Mutational analysis of a minibinder against a DUF7868 domain

The target is a DUF7868 domain-containing protein from Cytophagales, and the sequence used here may represent a single domain of it. Its binding site spans a group of β-strands, the neighboring loops, a short stretch of helix and the N-terminal segment.

Target sequence: MDLPQNAEQLGVSAEQLPVVGAGLRTSVRLTPAGRRYLAAAAGHAAPAQLYLTLENVHGTRDATVLNVYLVFSEAGEAGGERQLPAGSAALYGLRRASNPQGSNRAGLTLTFDITPLLAELRASPGLQNDGIRVSIIPDRPLPATSDIVIGRVSIFRML

The starting design is a 63-residue minibinder: DLYLFIKDPEYKVLFALDPEDGFGNVSHDDRLLSARATPDGDEYVVRFKPEGEPERTYRLKKQ

Backbone model:
Amino acid sequence: MDLPQNAEQLGVSAEQLPVVGAGLRTSVRLTPAGRRYLAAAAGHAAPAQLYLTLENVHGTRDATVLNVYLVFSEAGEAGGERQLPAGSAALYGLRRASNPQGSNRAGLTLTFDITPLLAELRASPGLQNDGIRVSIIPDRPLPATSDIVIGRVSIFRML
Amino acid sequence: DLYLFIKDPEYKVLFALDPEDGFGNVSHDDRLLSARATPDGDEYVVRFKPEGEPERTYRLKKQ
């Protein structure tokens, strides 16, 4: 059993992001560490694992499944987009994790291993200025009264 | 947030723990996982509890 250890934050989004309707798009702005890591050539030191994290997720719609994608611009005409899946997670336990009466104020953390997408991230030169674009799509459209809020979206590497 | 990564073959999850009480939750495969990191001298005592399983306890040196 591996012991717990710290992670290095590579990027962070705006905070308090509501998830309503067809979903949410946000940009994960790179930290200085993130800029260095994504600019580095492949094949350096021991492999690191890369994670996309939805932090401090609160709400009451715990039957919802969120599908998470990284969004890349296609070169050429029309400015098409290519979406690569980061993963999916049910919000099981969301209501319990959002209980304001207890000490359970953290909400849920949802974590997605995006190590397989590293090559695409390094091949995307716009990320240094625009950040990493993330699309979060519920399994069914949510009403405007949805109370699901993501505290922030962040990206980590394990040291 | 205080970040805690569990590297277990069954549970590869990252917690964003509340820095005030060291507590956090992760939803994993339709189960709620919880963890609490509590300072004890120059260590943290980490209690990791998957729903439906016994709590597991670890001790970590601070920094």

Everything said here about structure and binding comes from computational prediction rather than measurement. Each variant is compared with the template, the best design so far, and its mutations are kept only if it improves on that template. Mutations always refer to the binder.

The first variant, D18A+N25I, is predicted to be strongly deleterious. In the template, D18 forms a salt bridge with target R105, while N25 packs against target A97, hydrogen bonds to N104 and the G107 backbone, and pairs its main chain with T109. Neither new side chain can make polar bonds, which may explain why no reliable complex emerges.

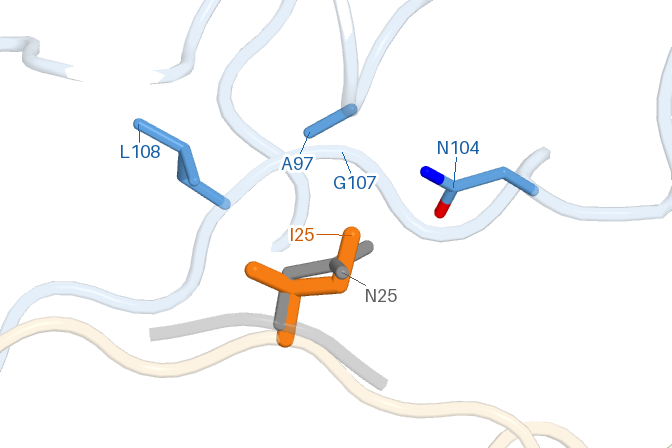
N25I overlaid on the template pose near target A97, N104, G107 and L108, with the old side chain gray, the new one orange and the target blue. These views use one predicted model apiece and draw its polar contacts as dashes; only those that persist from model to model count as bonds in the text.

For Y3N+F5Y+D8E+F23H, the prediction is strongly deleterious. Template Y3 hydrogen bonds to target E55 and R152 and lies against F156, F5 rests on target Y51 and M158, and F23 meets target N104; D8 is peripheral. The variant has no dependable pose. Asparagine probably lacks tyrosine's reach and surface, although the other mutations may share responsibility.

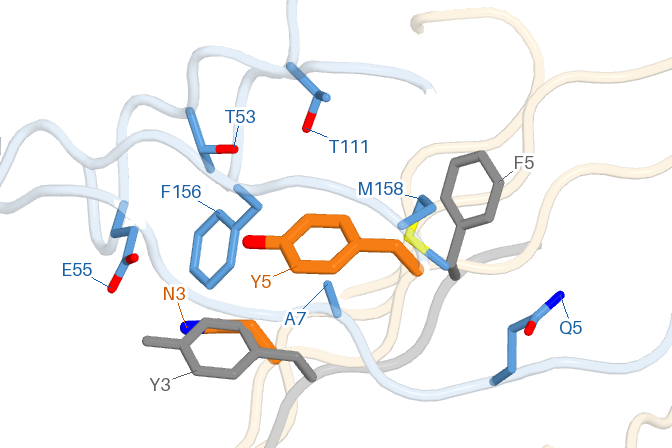
Y3N and F5Y overlaid on the template pose near target E55, F156 and M158.

L4Q+D8R+E20S+E51R is also predicted to be strongly deleterious, leaving the binder's placement uncertain. Originally, L4 packs against target P4, E20 pairs with target R105, and E51 hydrogen bonds to target Y92 and forms a salt bridge with R96. Removing one acid and turning the other into arginine plausibly suits this positively charged region poorly.

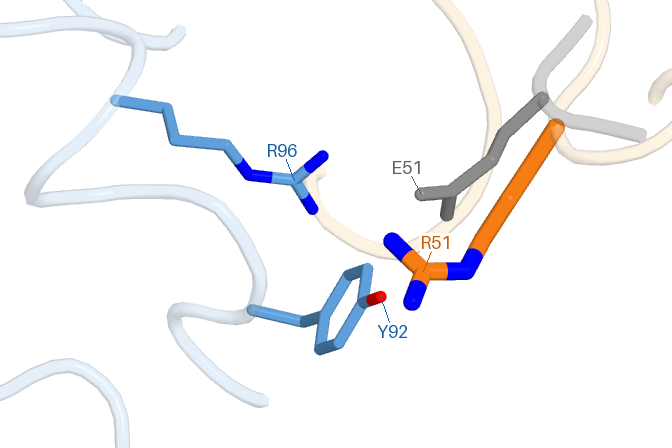
E51R overlaid on the template pose beside target Y92 and R96.

A strongly deleterious effect is predicted for L4M+N25M, which yields no convincing complex. Methionine preserves the hydrophobic character that L4 presents to target P4, but it cannot reproduce the amide hydrogen bonds of N25. The latter loss seems the likelier cause, though N25 is never mutated alone.

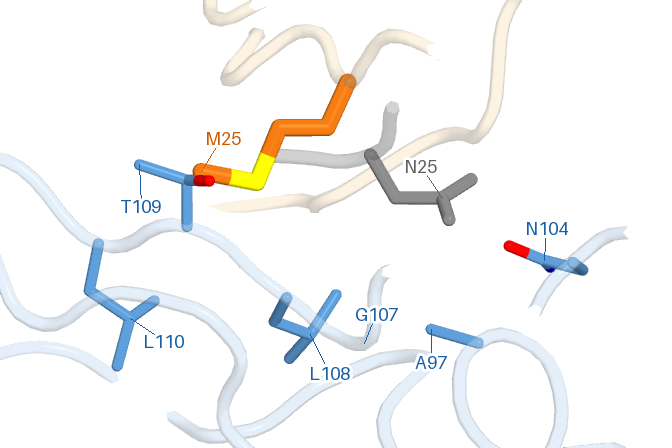
N25M overlaid on the template pose near target A97, N104, G107 and T109.

The combination L14V+F15V+R31Y+R36K is predicted to be strongly deleterious. Of these positions, only L14 is well engaged, packing on target T111 and F156 and bonding to T111 through its backbone. The shorter valine may fall short of that surface, but without a trustworthy pose, effects on the binder's own fold cannot be excluded.

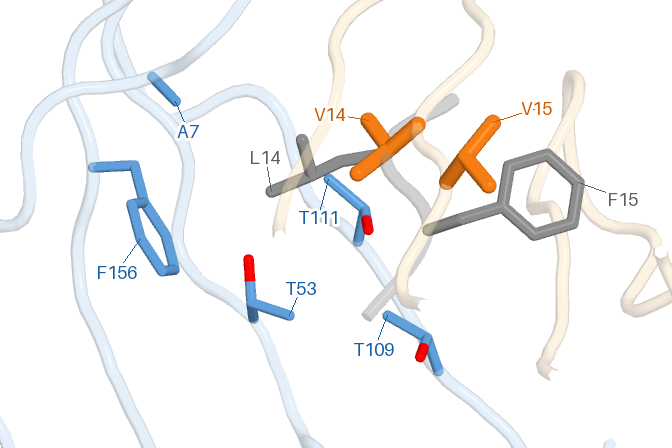
L14V and F15V overlaid on the template pose near target T109, T111 and F156.

With I6Y+L32I, the predicted effect is strongly deleterious, and the docking becomes unreliable. I6 has no persistent target contact, whereas L32 lies against target Y92 and R96. Isoleucine branches closer to the backbone than leucine and may fit differently there, or the larger tyrosine may crowd its neighbors. The contacts do not decide between these possibilities.

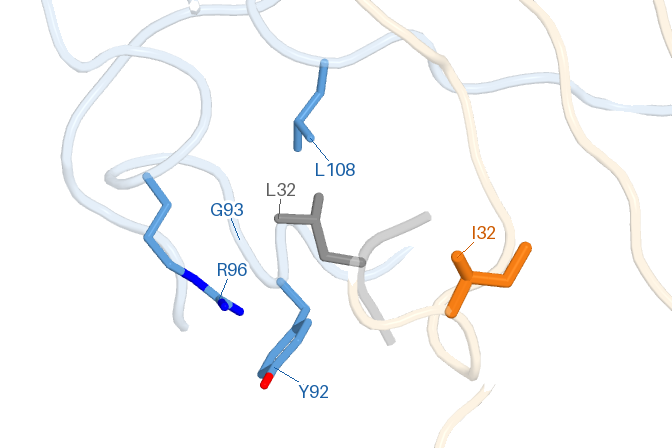
L32I overlaid on the template pose near target Y92, G93, R96 and L108.

V26E+L32E+E51D is predicted to be strongly deleterious and has no well-defined binding mode. It puts charges where V26 grazes target L108 and T109 and where L32 packs on Y92 and R96. Partly burying carboxylates is costly, and aspartate at position 51, although still acidic, may be too short to reach both partners of E51.

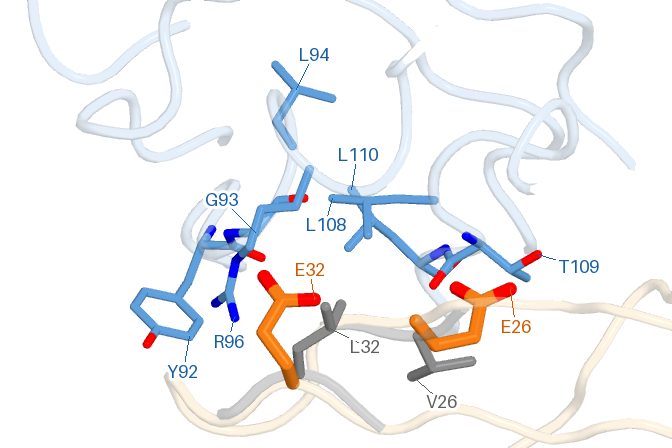
L32E and V26E overlaid on the template pose near target Y92, R96, L108 and T109.

The pair I6T+D21I is predicted to be strongly deleterious, again without a credible complex. I6 makes no lasting contact and D21 only brushes target S103, so the template interface offers little explanation. Both variants altering I6 fare badly, which could reflect a structural role within the binder.

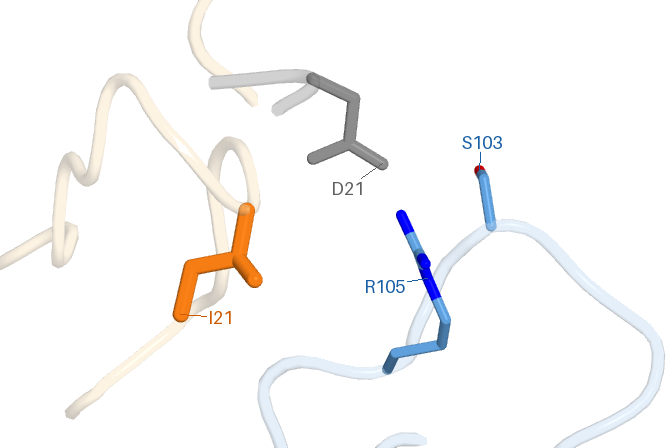
D21I overlaid on the template pose near target S103 and R105.

Y3Q+F5H+R56K gives a strongly deleterious prediction, with no settled pose. R56 lies off the interface, so suspicion falls on the aromatic residues. Glutamine can hydrogen bond but lacks the ring that Y3 lays on target F156, and histidine is smaller and more polar than the phenylalanine against target Y51 and M158.

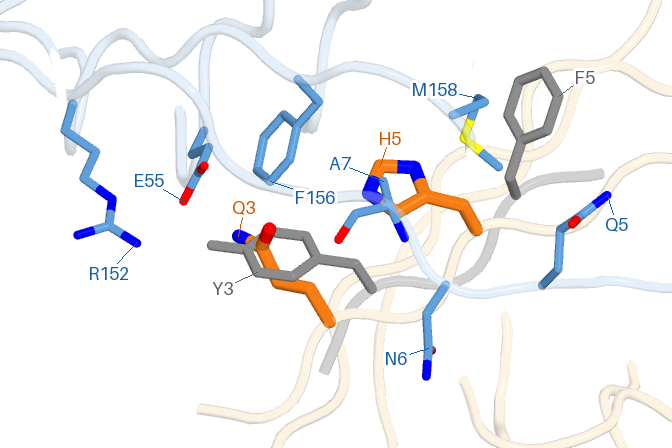
Y3Q and F5H overlaid on the template pose near target E55, R152, F156 and M158.

Y3I+K7Y+F23P+Y58E is predicted to be strongly deleterious, and the binder cannot be placed with confidence. Isoleucine offers no hydroxyl to target E55 and R152, and glutamate replaces the ring that Y58 packs against target M1. K7 normally adjoins target D2, while proline removes both the F23 ring near target N104 and a backbone NH. Any of these changes could matter.

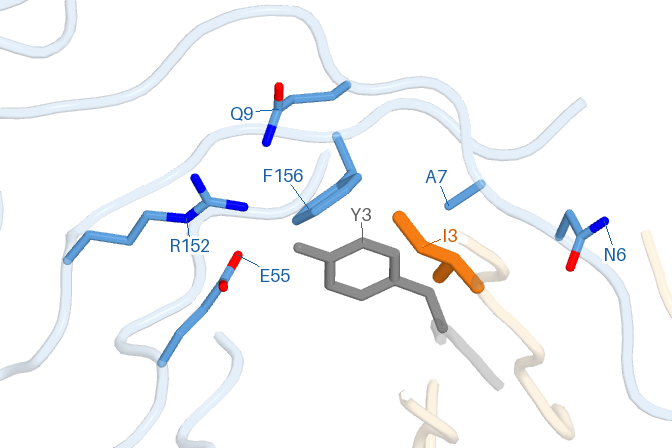
Y3I overlaid on the template pose near target E55, R152 and F156.

The prediction for K7L+D18R+R31K+Y58E is strongly deleterious. Leucine could in principle retain the main-chain bond between K7 and target D2, but it loses the complementary charge. D18R confronts target R105 with another arginine, and Y58E again removes packing against target M1. These changes may together account for the absence of a reliable pose.

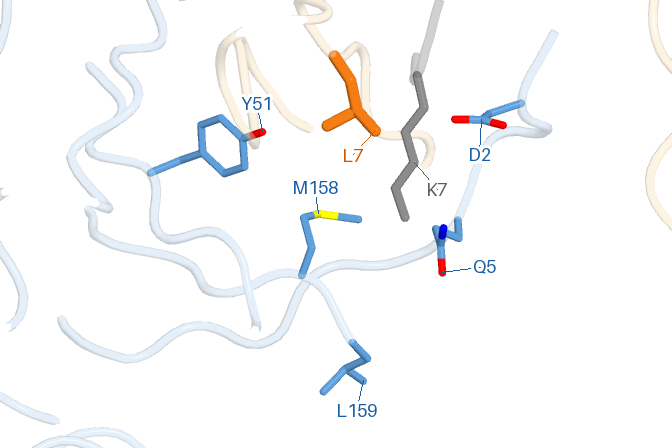
K7L overlaid on the template pose near target D2, Q5, Y51 and M158.

D1M+L2I+D8A+D30G is predicted to be beneficial and becomes the template. D1 sits close to the like charge of target E55, whereas methionine lightly touches E55, N56 and R152. I2 and A8 make no lasting contacts, and G30 only skims target Y92. Elsewhere, N25 gains packing on target L108, while the E20 salt bridge and the A16 backbone bond to target T109 disappear. Relief of charge repulsion is a reasonable explanation, though no single mutation can be credited.

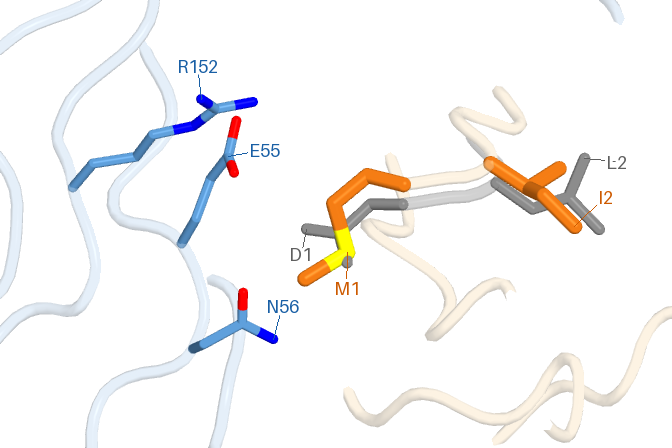
D1M and L2I near target E55, N56 and R152.

On this template, G24Y+Y58W is predicted to be strongly deleterious, with no dependable docking. G24 lies just within reach of target A106, and Y58 packs against target M1. Both replacements are larger, so crowding is plausible, particularly where a tyrosine ring replaces a hydrogen atom.

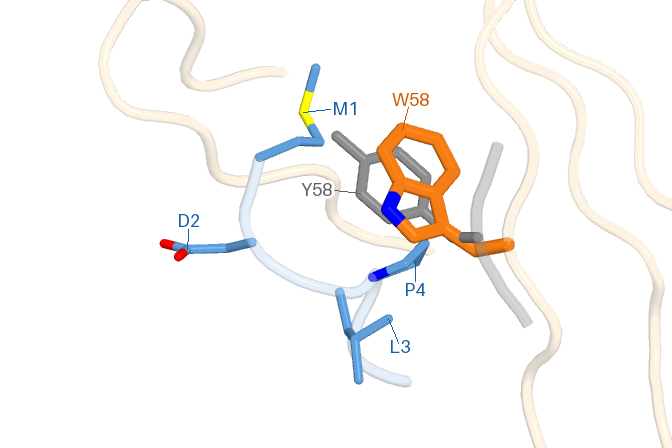
Y58W overlaid on the template pose near target M1, D2, L3 and P4.

For L14K+V26A+L32E+L60V, the effect is predicted to be strongly deleterious, and no convincing complex forms. Lysine brings a charge to the place where L14 packs on target T111 and F156. The other positions touch the target only lightly in this template, but shrinking or charging their hydrophobic side chains could also weaken the binder's core.

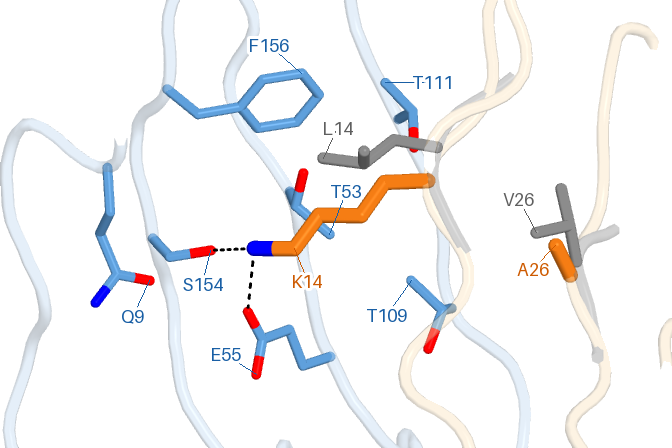
L14K and V26A overlaid on the template pose near target T109, T111 and F156.

A16G+E51M is predicted to be deleterious, although a pose is retained. Glycine gives up the packing of A16 on target E55 and merely grazes T109. Methionine loses the hydrogen bond and packing of E51 with target Y92, as well as the salt bridge to R96, which it now scarcely reaches. This supports a role for the carboxylate, though the glycine may also contribute.

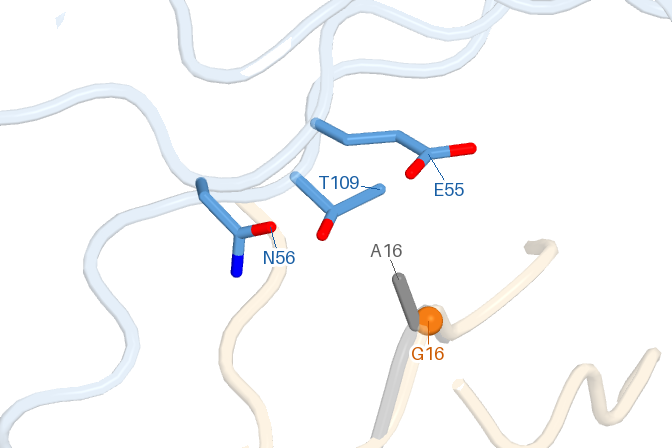
A16G near target E55, N56 and T109.

K12G+G24A+P50A is predicted to be strongly beneficial and becomes the template. The local changes are modest: position 12 loses marginal contacts with target Q49 and Y51, position 24 brushes target T109 instead of A106, and position 50 stays off the interface. However, the pose shifts. Binder M1 now pairs its backbone with target Q9 and packs against it, and I2 packs on target N6, while L14 leaves target F156 and A16 leaves E55. The gain may come from closer pairing with the target's N-terminal strand, but the contacts do not reveal which mutation causes the shift.

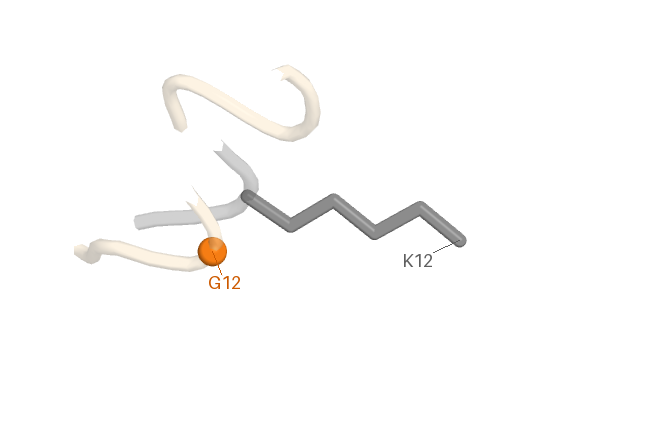
K12G with the earlier binder overlaid on the new pose and no target residue near enough to draw.

A strongly deleterious outcome is predicted for F23Y+R31A+R36Q+Q63H. Q63 packs on target Q5 and hydrogen bonds to the N6 backbone, whereas histidine only grazes P4 and N6. The ring at position 23 moves from target N104 and A106 to S103 and N104, and the replaced arginines had only slight contacts. S27 also loses its bond to the target A90 backbone, and N25 its packing on L108. New packing of P9 on target M1 and relief of repulsion between D18 and target E55 apparently do not compensate.

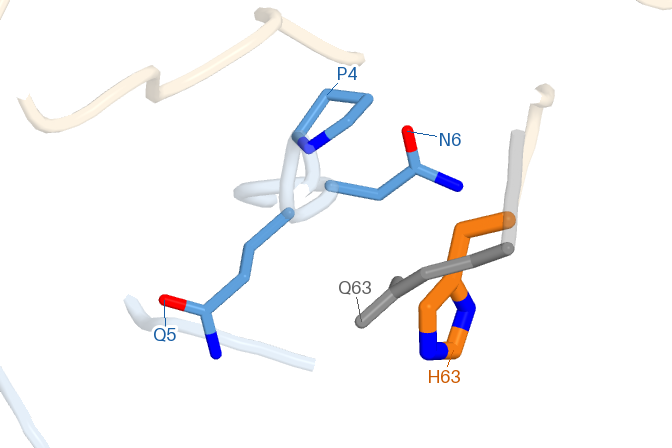
Q63H near target P4, Q5 and N6.

P9S+G22L is predicted to be beneficial, and both mutations are kept. P9 simply packs against target D2, whereas serine hydrogen bonds to it, as suits a hydroxyl beside an acidic residue. L22 makes no persistent contact, but neighboring D21 gains a salt bridge with target R105, perhaps through a change in loop shape. These gains seem to outweigh the lost packing of F23 on target N104 and N25 on L108.

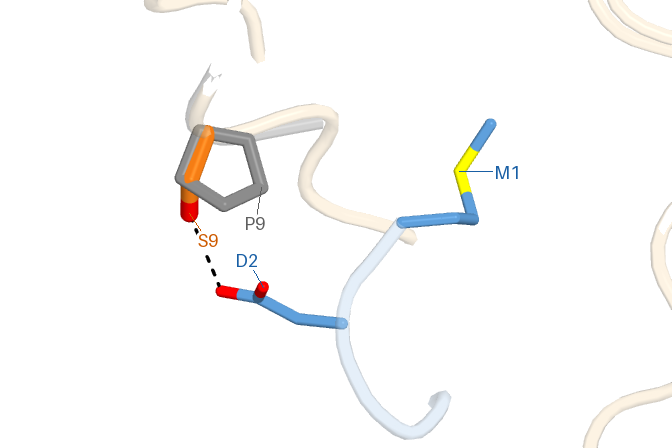
P9S near target M1 and D2.

This last variant is the best overall, with a confidently modelled interface and a large predicted improvement over the start. It carries D1M+L2I+D8A+P9S+K12G+G22L+G24A+D30G+P50A.

Final sequence: MIYLFIKASEYGVLFALDPEDLFANVSHDGRLLSARATPDGDEYVVRFKAEGEPERTYRLKKQ

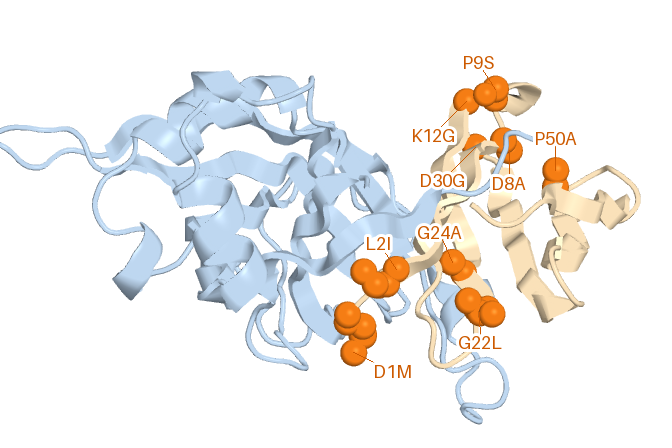
The final complex, with the target pale blue, the binder pale orange and side chains that differ from the start as orange spheres.

The predictions favor a binder whose first strand runs along the target's N-terminal segment, with main-chain bonds from binder positions 1, 3, 5 and 7 to target Q9, A7, Q5 and D2. They favor an uncharged residue at position 1, tyrosine at 3 for target E55, R152 and F156, and phenylalanine at 5 for target Y51, F156 and M158. Hydrophobic L4, I6, Y58 and L60 cover target M1 and P4, and L14 meets target Y51. Serine at 9 and glutamine at 63 add hydrogen bonds to target D2 and N6.

Across the rest of the site, the favored pattern is N25 and S27 bonding to the target backbone, leucine at 32 against target R96, glutamate at 51 for target Y92 and R96, and an acidic loop residue near target R105. The models argue against replacing the first strand's aromatic residues, making position 25 hydrophobic, placing a bulky ring at 24, charging hydrophobic positions, or facing the target's arginines with positive charges. Because every variant combines mutations, these preferences for individual positions remain inferences.